# Antibody Fv variants against an SCP2 domain-containing protein

The target was an SCP2 domain-containing protein from Embryophyta.

Target sequence: MASTSTLKSAALLDQMKLHLASDAGKELSKKINFVYQFNISPKKIGIEEEIFTVDLKKGEVIKGACEGKPDATFSFKDEDFVKVATGKMNPQMAFMRGAMKIKGSLSAAQKFTPDIFPKPSKM

Starting Fv, numbered sequentially along each chain: VH: QVQLVQSGAEVKKPGASVKVSCKASGYTFTEYLMHWVRQAPGQGLEWMGYIRPQSGRTKYNEKFRGKATMTSDTSASTAYMELSSLRSDDTAVYYCARLLSRSRAFAYWGQGTTVTVSS VL: DIVMTQSPSTLSASVGDRVTITCKASQDVEDDLAWYQQKPGKAPKLLISDATTLQSGVPSRFSGSGSGTEFTLTISSLQPDDFATYFCQQNESTTYTFGQGTKLEIK

Backbone model:
């Protein structure tokens, strides 16, 4: 993902993929059990988007469009995705500020949590 | 700019097979499914299936299972669709198509490949 | 499969007319509907996605409305370039289906 992308978010989605393969990640995937699509733009939502699929029913993270209808689709600028993924902005705040746009099931979207990313190393 | 350029028209006899190509440019080929859509003469559009180029995973409309085989060559940014055991009712224009990033609507179409099956 | 039924099958109209084409789905497809224009010998052109979203480069005289099972495509003032066949298409399911088409002819 990161090797074919100009987005900082791509590296975080690679980290999510590794995390979802862990025991903790597998448990979280079963708990959430939704399919999400992320449309991430370099500067302005909707412009030069890169697409990522996070299929928590299968435990898969791929760069590319969802094969079926995702339960929710999130749209972000790259920098705002990074803030949410690293815990610097919570998803509810991102939604209220328009930093995160949602299409699809709102109940599915509400289960999106930064816990699907590995926690940063502590010094 | 997204472009999908298909191979040229084909005339075939019943029982033969044909392989149509669709070369993609202007986007990262592996990030999007490649769909195929059929249009028989004077008729509407029928979705045939898709391939995910990165994995080779396919989904076929059940009507075309066993008739169509979809493959891709990621190094050439090219999708292929092979039709086997051709019959006269396989005569149609075949399109490759790609969805928008934000919805499952076909924004990008190849120019179409006419396959004519006649004895 | 979700059946998409368009009406009318053929529509005769004059330049300047307001025309409406309807599309009915056999089950609820939410707003997962697209409209296409096709001219003879050409690939379809996407006009509207998500029932109402006008695509870049499509003239503003085109508009879409509806949700669920009933949808309309409206051309507010018909131009000579608009004589074509129009298709709706549902994308709520991964087995995409198209309407049978509406041929818009010059009167």

All structures and binding effects described here were computed, and would need experiments to confirm them.

## Heavy R102F

Heavy R102F made the modelled interaction much weaker, and the starting design remained the parent sequence. In CDR-H3, Arg102 had formed a salt bridge with target Glu49. Phenylalanine removed that charge and offered a rigid, nonpolar ring that may have suited the polar surroundings poorly. The variant could not be placed reliably on the target, so its contacts were unknown.

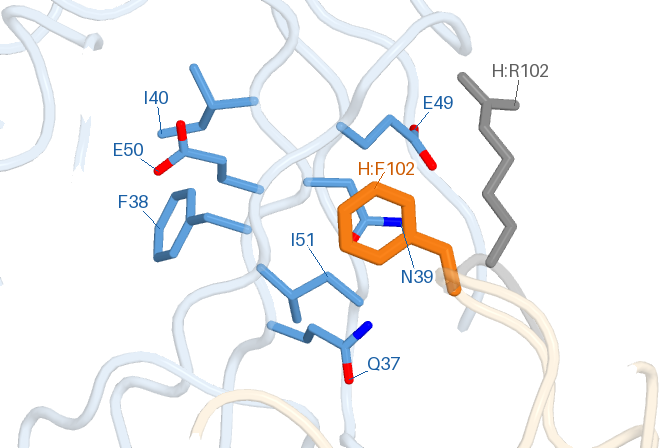
Heavy R102F is overlaid on the parent's pose near target Asn39, Glu49 and Ile51, with the old side chain gray, the new one orange and target residues blue. The close-ups each come from a single predicted structure, whose polar contacts are dashed; only those that persist from model to model count as bonds in the text.

## Heavy R102Q

With heavy R102Q, the modelled interaction became stronger, and the replacement was carried forward. Glutamine gave up the salt bridge to target Glu49 and only grazed target Asn39 and Lys103. Elsewhere, heavy Glu31 gained contact with target Glu50 and a hydrogen bond to the backbone of target Ile51. Heavy Arg57 no longer sat near the like-charged target Lys58, while light Thr94 lost its packing against target Gly68. The benefit may have come from this wider adjustment.

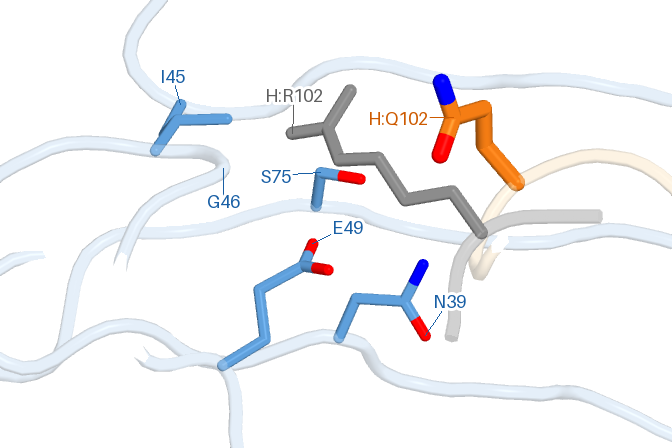
Heavy R102Q is shown with target Asn39, Glu49 and Ser75.

## Heavy S101P

The heavy S101P replacement weakened the modelled interaction and was not kept. Ser101, in CDR-H3, had made backbone hydrogen bonds to target strand residues Gln37 and Asn39, and a side-chain hydrogen bond to target Glu49. Proline preserved the backbone bonds but had no hydroxyl for Glu49. Heavy Glu31 also lost its new contacts with target Glu50 and Ile51. In this parent sequence, apparently nothing offset those losses.

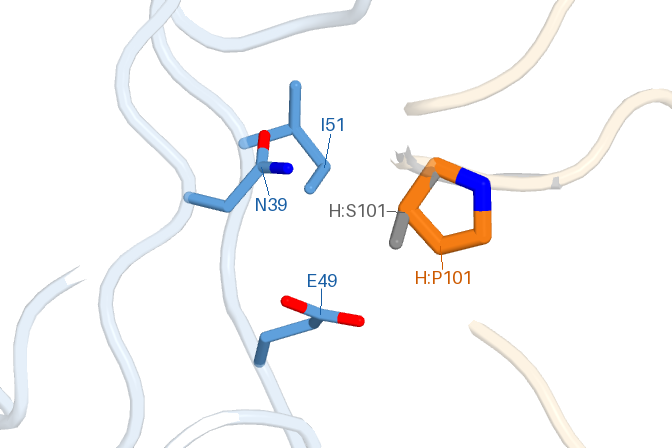
Heavy S101P is shown beside target Asn39, Glu49 and Ile51.

## Light V29I

Light V29I left the modelled interaction about the same, so the parent sequence kept valine. Neither side chain at this CDR-L1 position touched the target consistently, which probably explained why an extra methylene group mattered little.

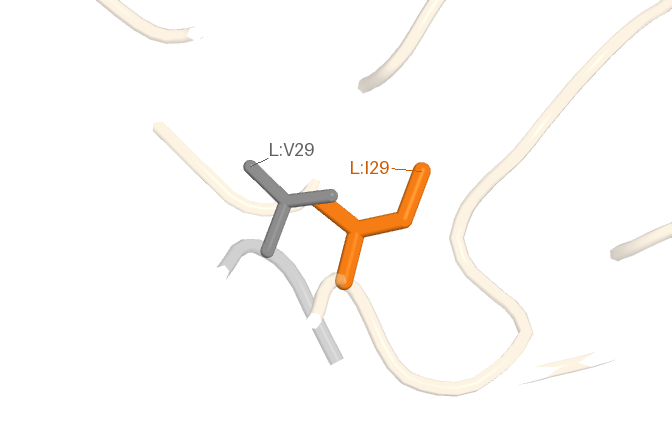
Light V29I is shown with no target residue close enough to draw.

## Heavy E31T

The modelled interaction grew stronger with heavy E31T, which joined the parent sequence. Glu31, in CDR-H1, had formed a salt bridge with target Lys63 and a hydrogen bond to the backbone of target Ile51, but also lay against the negatively charged target Glu50. Threonine gave up those contacts, rested against Ile51 and retained the backbone-to-backbone hydrogen bond with target Ala65. Relief of charge repulsion, together with nonpolar contact, plausibly outweighed the lost salt bridge.

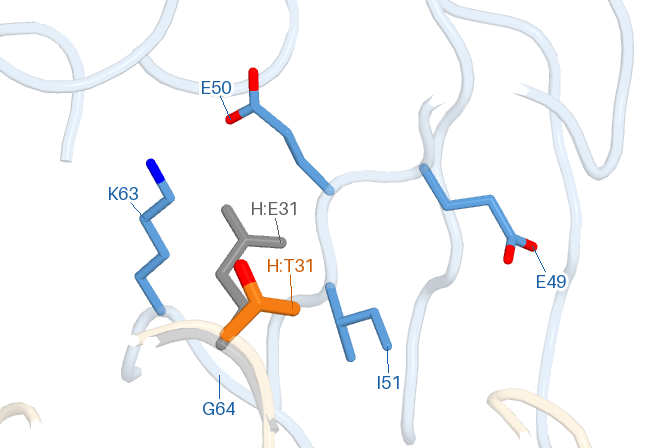
Heavy E31T is shown among target Glu50, Ile51 and Lys63.

## Light D50Y

Light D50Y gave a weaker modelled interaction and was set aside. In CDR-L2, Asp50 had formed a salt bridge with target Lys103. Tyrosine lay against that lysine but could not balance its charge. A backbone hydrogen bond from heavy Gln102 to Lys103 also disappeared, as did the salt bridge between light Glu92 and target Lys69. Charge pairing seemed more useful here than aromatic surface.

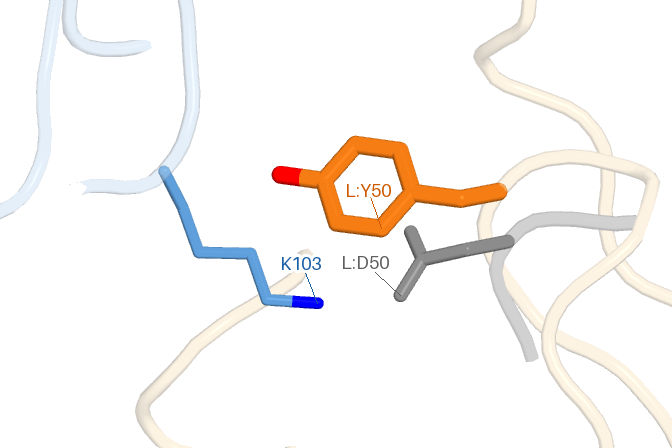
Light D50Y is shown next to target Lys103.

## Heavy S101A with light S93T and T94N

Combining heavy S101A with light S93T and T94N made no appreciable difference to the modelled interaction, and none was retained. Heavy Ala101 kept the backbone bonds to target Gln37 and Asn39, and touched target Glu49 without hydrogen bonding to it. In CDR-L3, position 93 made no lasting target contact with either residue. Light Asn94 settled against target Gly68, where threonine had only brushed Glu67 and Gly68. The replacements may each have been neutral, or their effects may have cancelled.

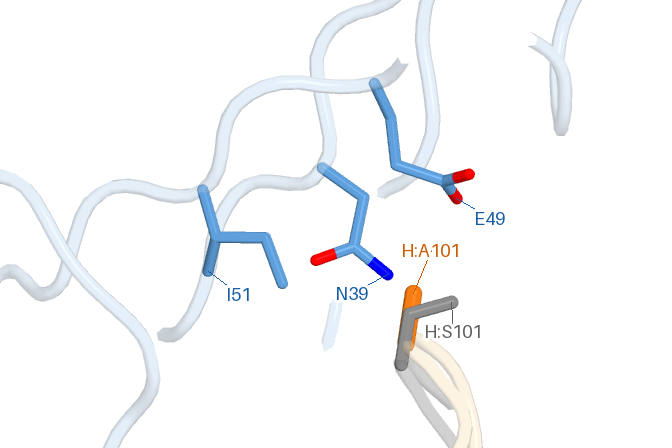
Heavy S101A is shown with target Asn39, Glu49 and Ile51.

## Heavy S101L

Heavy S101L weakened the modelled interaction sharply, and serine stayed. No dependable binding arrangement emerged, so the fate of serine's bonds to target Gln37, Asn39 and Glu49 could not be followed. Since the alanine-containing variant had tolerated losing the hydroxyl, a likelier cause was leucine's bulk where the loop backbone approached the target strand.

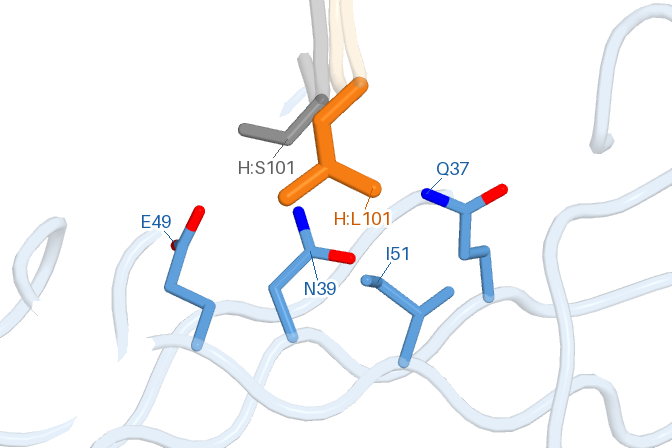
Heavy S101L is shown near target Gln37, Asn39, Glu49 and Ile51.

## Heavy Y32L

A much weaker modelled interaction followed heavy Y32L, which was dropped. Both tyrosine and leucine at this CDR-H1 position contacted target Ile51, although neighbouring heavy Thr31 shifted from Ile51 to target Lys63. These modest changes did not explain so large a loss. The aromatic ring may have supported the loop's shape in a way leucine could not.

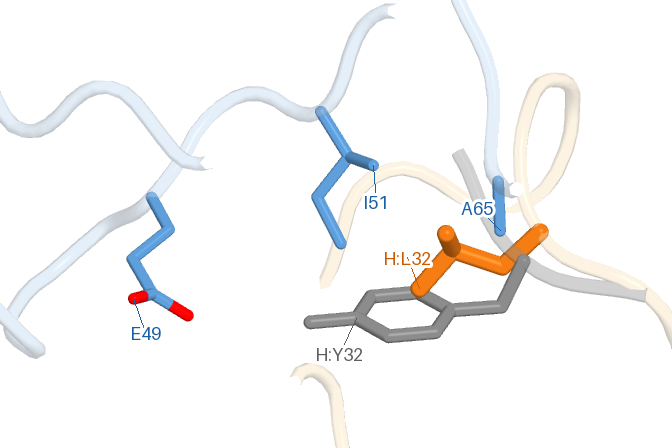
Heavy Y32L is shown with target Glu49, Ile51 and Ala65.

## Heavy L99A

Heavy L99A strengthened the modelled interaction and entered the parent sequence. Neither residue at this CDR-H3 position made persistent contact with the target, and the only change elsewhere was loss of the salt bridge from light Glu92 to target Lys69. The contacts therefore did not account for the gain, though a smaller side chain might have let the loop settle more easily.

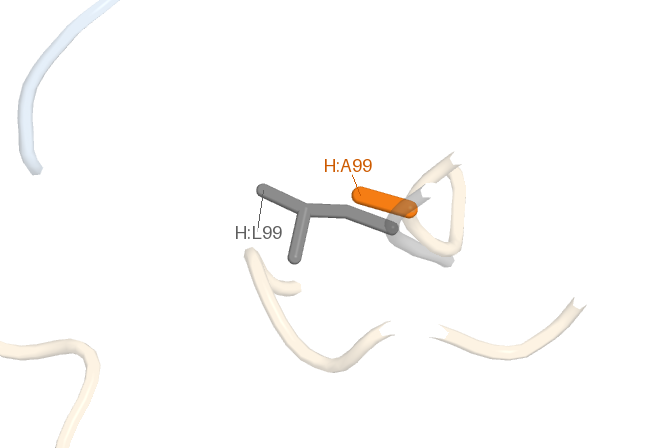
Heavy L99A is shown without target residues, none being near enough to draw.

## Heavy S101P and Q102R with light V29I

Together, heavy S101P, heavy Q102R and light V29I made the modelled interaction far weaker, leaving the parent sequence unchanged. Heavy Pro101 lost serine's hydrogen bonds and only skimmed target Gln37, Glu49 and Ile51. In the parent, heavy Gln102 had a hydrogen bond to target Ser75 and a backbone bond to target Lys103. Arginine exchanged these for contact with target Asn39 and a salt bridge to Glu49.

Light Ile29 still had no stable target contact. Heavy Arg52 gained packing against target Ile62 and Glu67, while heavy Arg57 lost its packing against Glu67 and paired with target Glu60. The new salt bridges apparently could not replace the CDR-H3 hydrogen bonds.

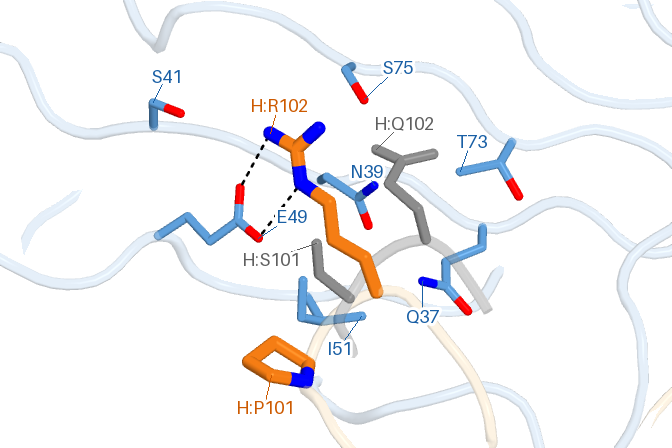
Heavy Q102R and S101P are shown with target Gln37, Asn39, Glu49 and Ser75.

## Heavy Q102R

On its own, heavy Q102R weakened the modelled interaction, so glutamine remained. Arginine kept the backbone bond to target Lys103 but lost the hydrogen bond to target Ser75 and formed no salt bridge with target Glu49. Heavy Arg52 gained contact with target Ile62. The cost may have come from introducing a charge without a partner while giving up a polar contact.

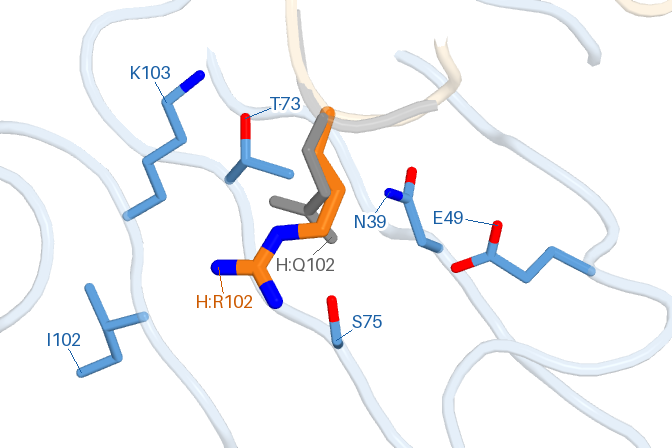
Heavy Q102R is shown near target Glu49, Ser75 and Lys103.

## Heavy S101P and Q102R with light T95P

Heavy S101P, heavy Q102R and light T95P together produced a stronger modelled interaction, and all were carried forward. Heavy Pro101 lost serine's bond to target Glu49 but held the backbone bonds to target Gln37 and Asn39. Heavy Arg102 preserved glutamine's bonds to target Ser75 and Lys103, adding contact with Asn39 and a salt bridge to Glu49.

Heavy Thr28 gained hydrogen bonds to target Glu48, and heavy Tyr50 moved its hydrogen bond from the side chain of target Glu67 to its backbone. Packing was lost between heavy Arg57 and Glu67, and between heavy Arg104 and target Gly68.

Light position 95, in CDR-L3, had no sustained target contact before or after. Because the same heavy pair had fared poorly alongside light V29I, light Pro95 may have helped indirectly, perhaps by shaping adjacent loops. It was never tested alone, so the gain belonged to the combination.

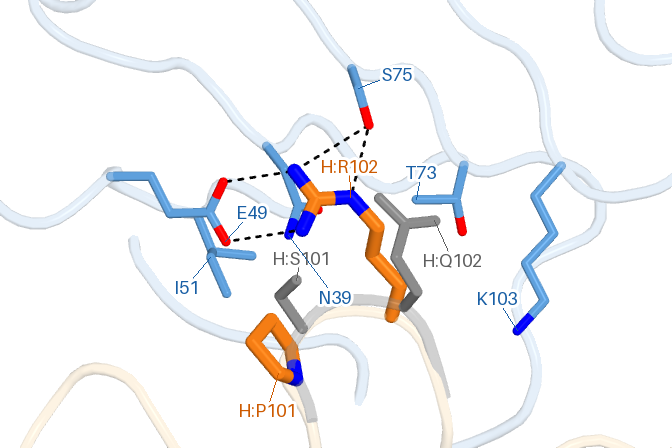
Heavy Q102R and S101P are shown with target Asn39, Glu49, Ser75 and Lys103.

## Heavy R52T

Heavy R52T left the modelled interaction much weaker and was not adopted. In CDR-H2, Arg52 had lain against target Ile62 and Glu67, formed a salt bridge with Glu67 and hydrogen bonded to the backbone of target Ala65. The shorter, neutral threonine reached only Glu67, touching it and forming a hydrogen bond. Heavy Thr28 lost its bonds to target Glu48, heavy Thr31 moved from target Ile51 to Lys63 and Gly64, and heavy Arg102 gained packing against target Glu49. Arginine's reach and charge at position 52 probably helped position the wider interface.

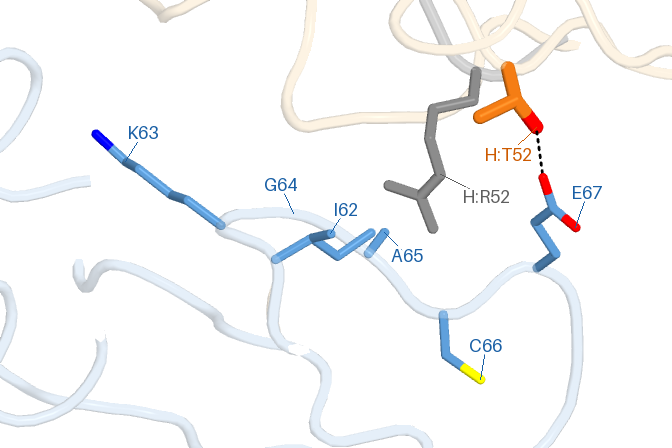
Heavy R52T is shown with target Ile62, Ala65 and Glu67.

## The final design and what the predictions favored

The best design came from the variant combining heavy S101P and Q102R with light T95P. It differed from the start by heavy E31T, L99A and S101P and light T95P, with heavy position 102 back at arginine. Its modelled interaction was much stronger than the starting design's, and its interface was predicted with confidence.

Final sequence: VH: QVQLVQSGAEVKKPGASVKVSCKASGYTFTTYLMHWVRQAPGQGLEWMGYIRPQSGRTKYNEKFRGKATMTSDTSASTAYMELSSLRSDDTAVYYCARALPRSRAFAYWGQGTTVTVSS VL: DIVMTQSPSTLSASVGDRVTITCKASQDVEDDLAWYQQKPGKAPKLLISDATTLQSGVPSRFSGSGSGTEFTLTISSLQPDDFATYFCQQNESTPYTFGQGTKLEIK

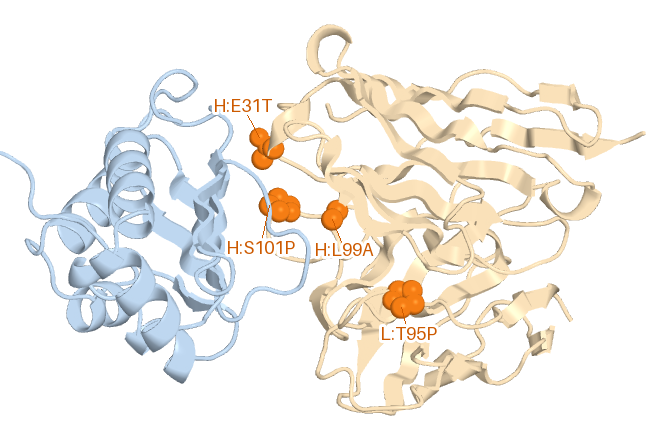
The whole final complex is shown with the target pale blue, the binder pale orange and side chains that differ from the start as orange spheres.

The predictions favored complementary charges on both chains. Heavy Arg52 and Arg57 met target Glu67, supported by heavy Leu33 and Tyr50, and Arg57 also reached target Glu60. Light Asp50 paired with target Lys103, while light Glu30, Asp32 and Glu92 surrounded target Lys69. Of these positions, only heavy 52 and light 50 were tested by replacement.

Around target Ile51, the preference was for a small neutral residue at heavy 31 and tyrosine at heavy 32, with heavy Thr28 bonding to target Glu48. In CDR-H3, the predictions favored alanine at 99 and a compact residue at 101 that preserved backbone bonds to target Gln37 and Asn39. Heavy 102 suited a polar side chain able to reach target Ser75. Pro101 and Arg102 were preferred only together and alongside light Pro95; otherwise serine and glutamine did better.

The predictions disfavored bulky nonpolar residues at heavy 101 or 102, shortening heavy Arg52, removing the ring at heavy 32, and trading the charge of light Asp50 for an aromatic side chain.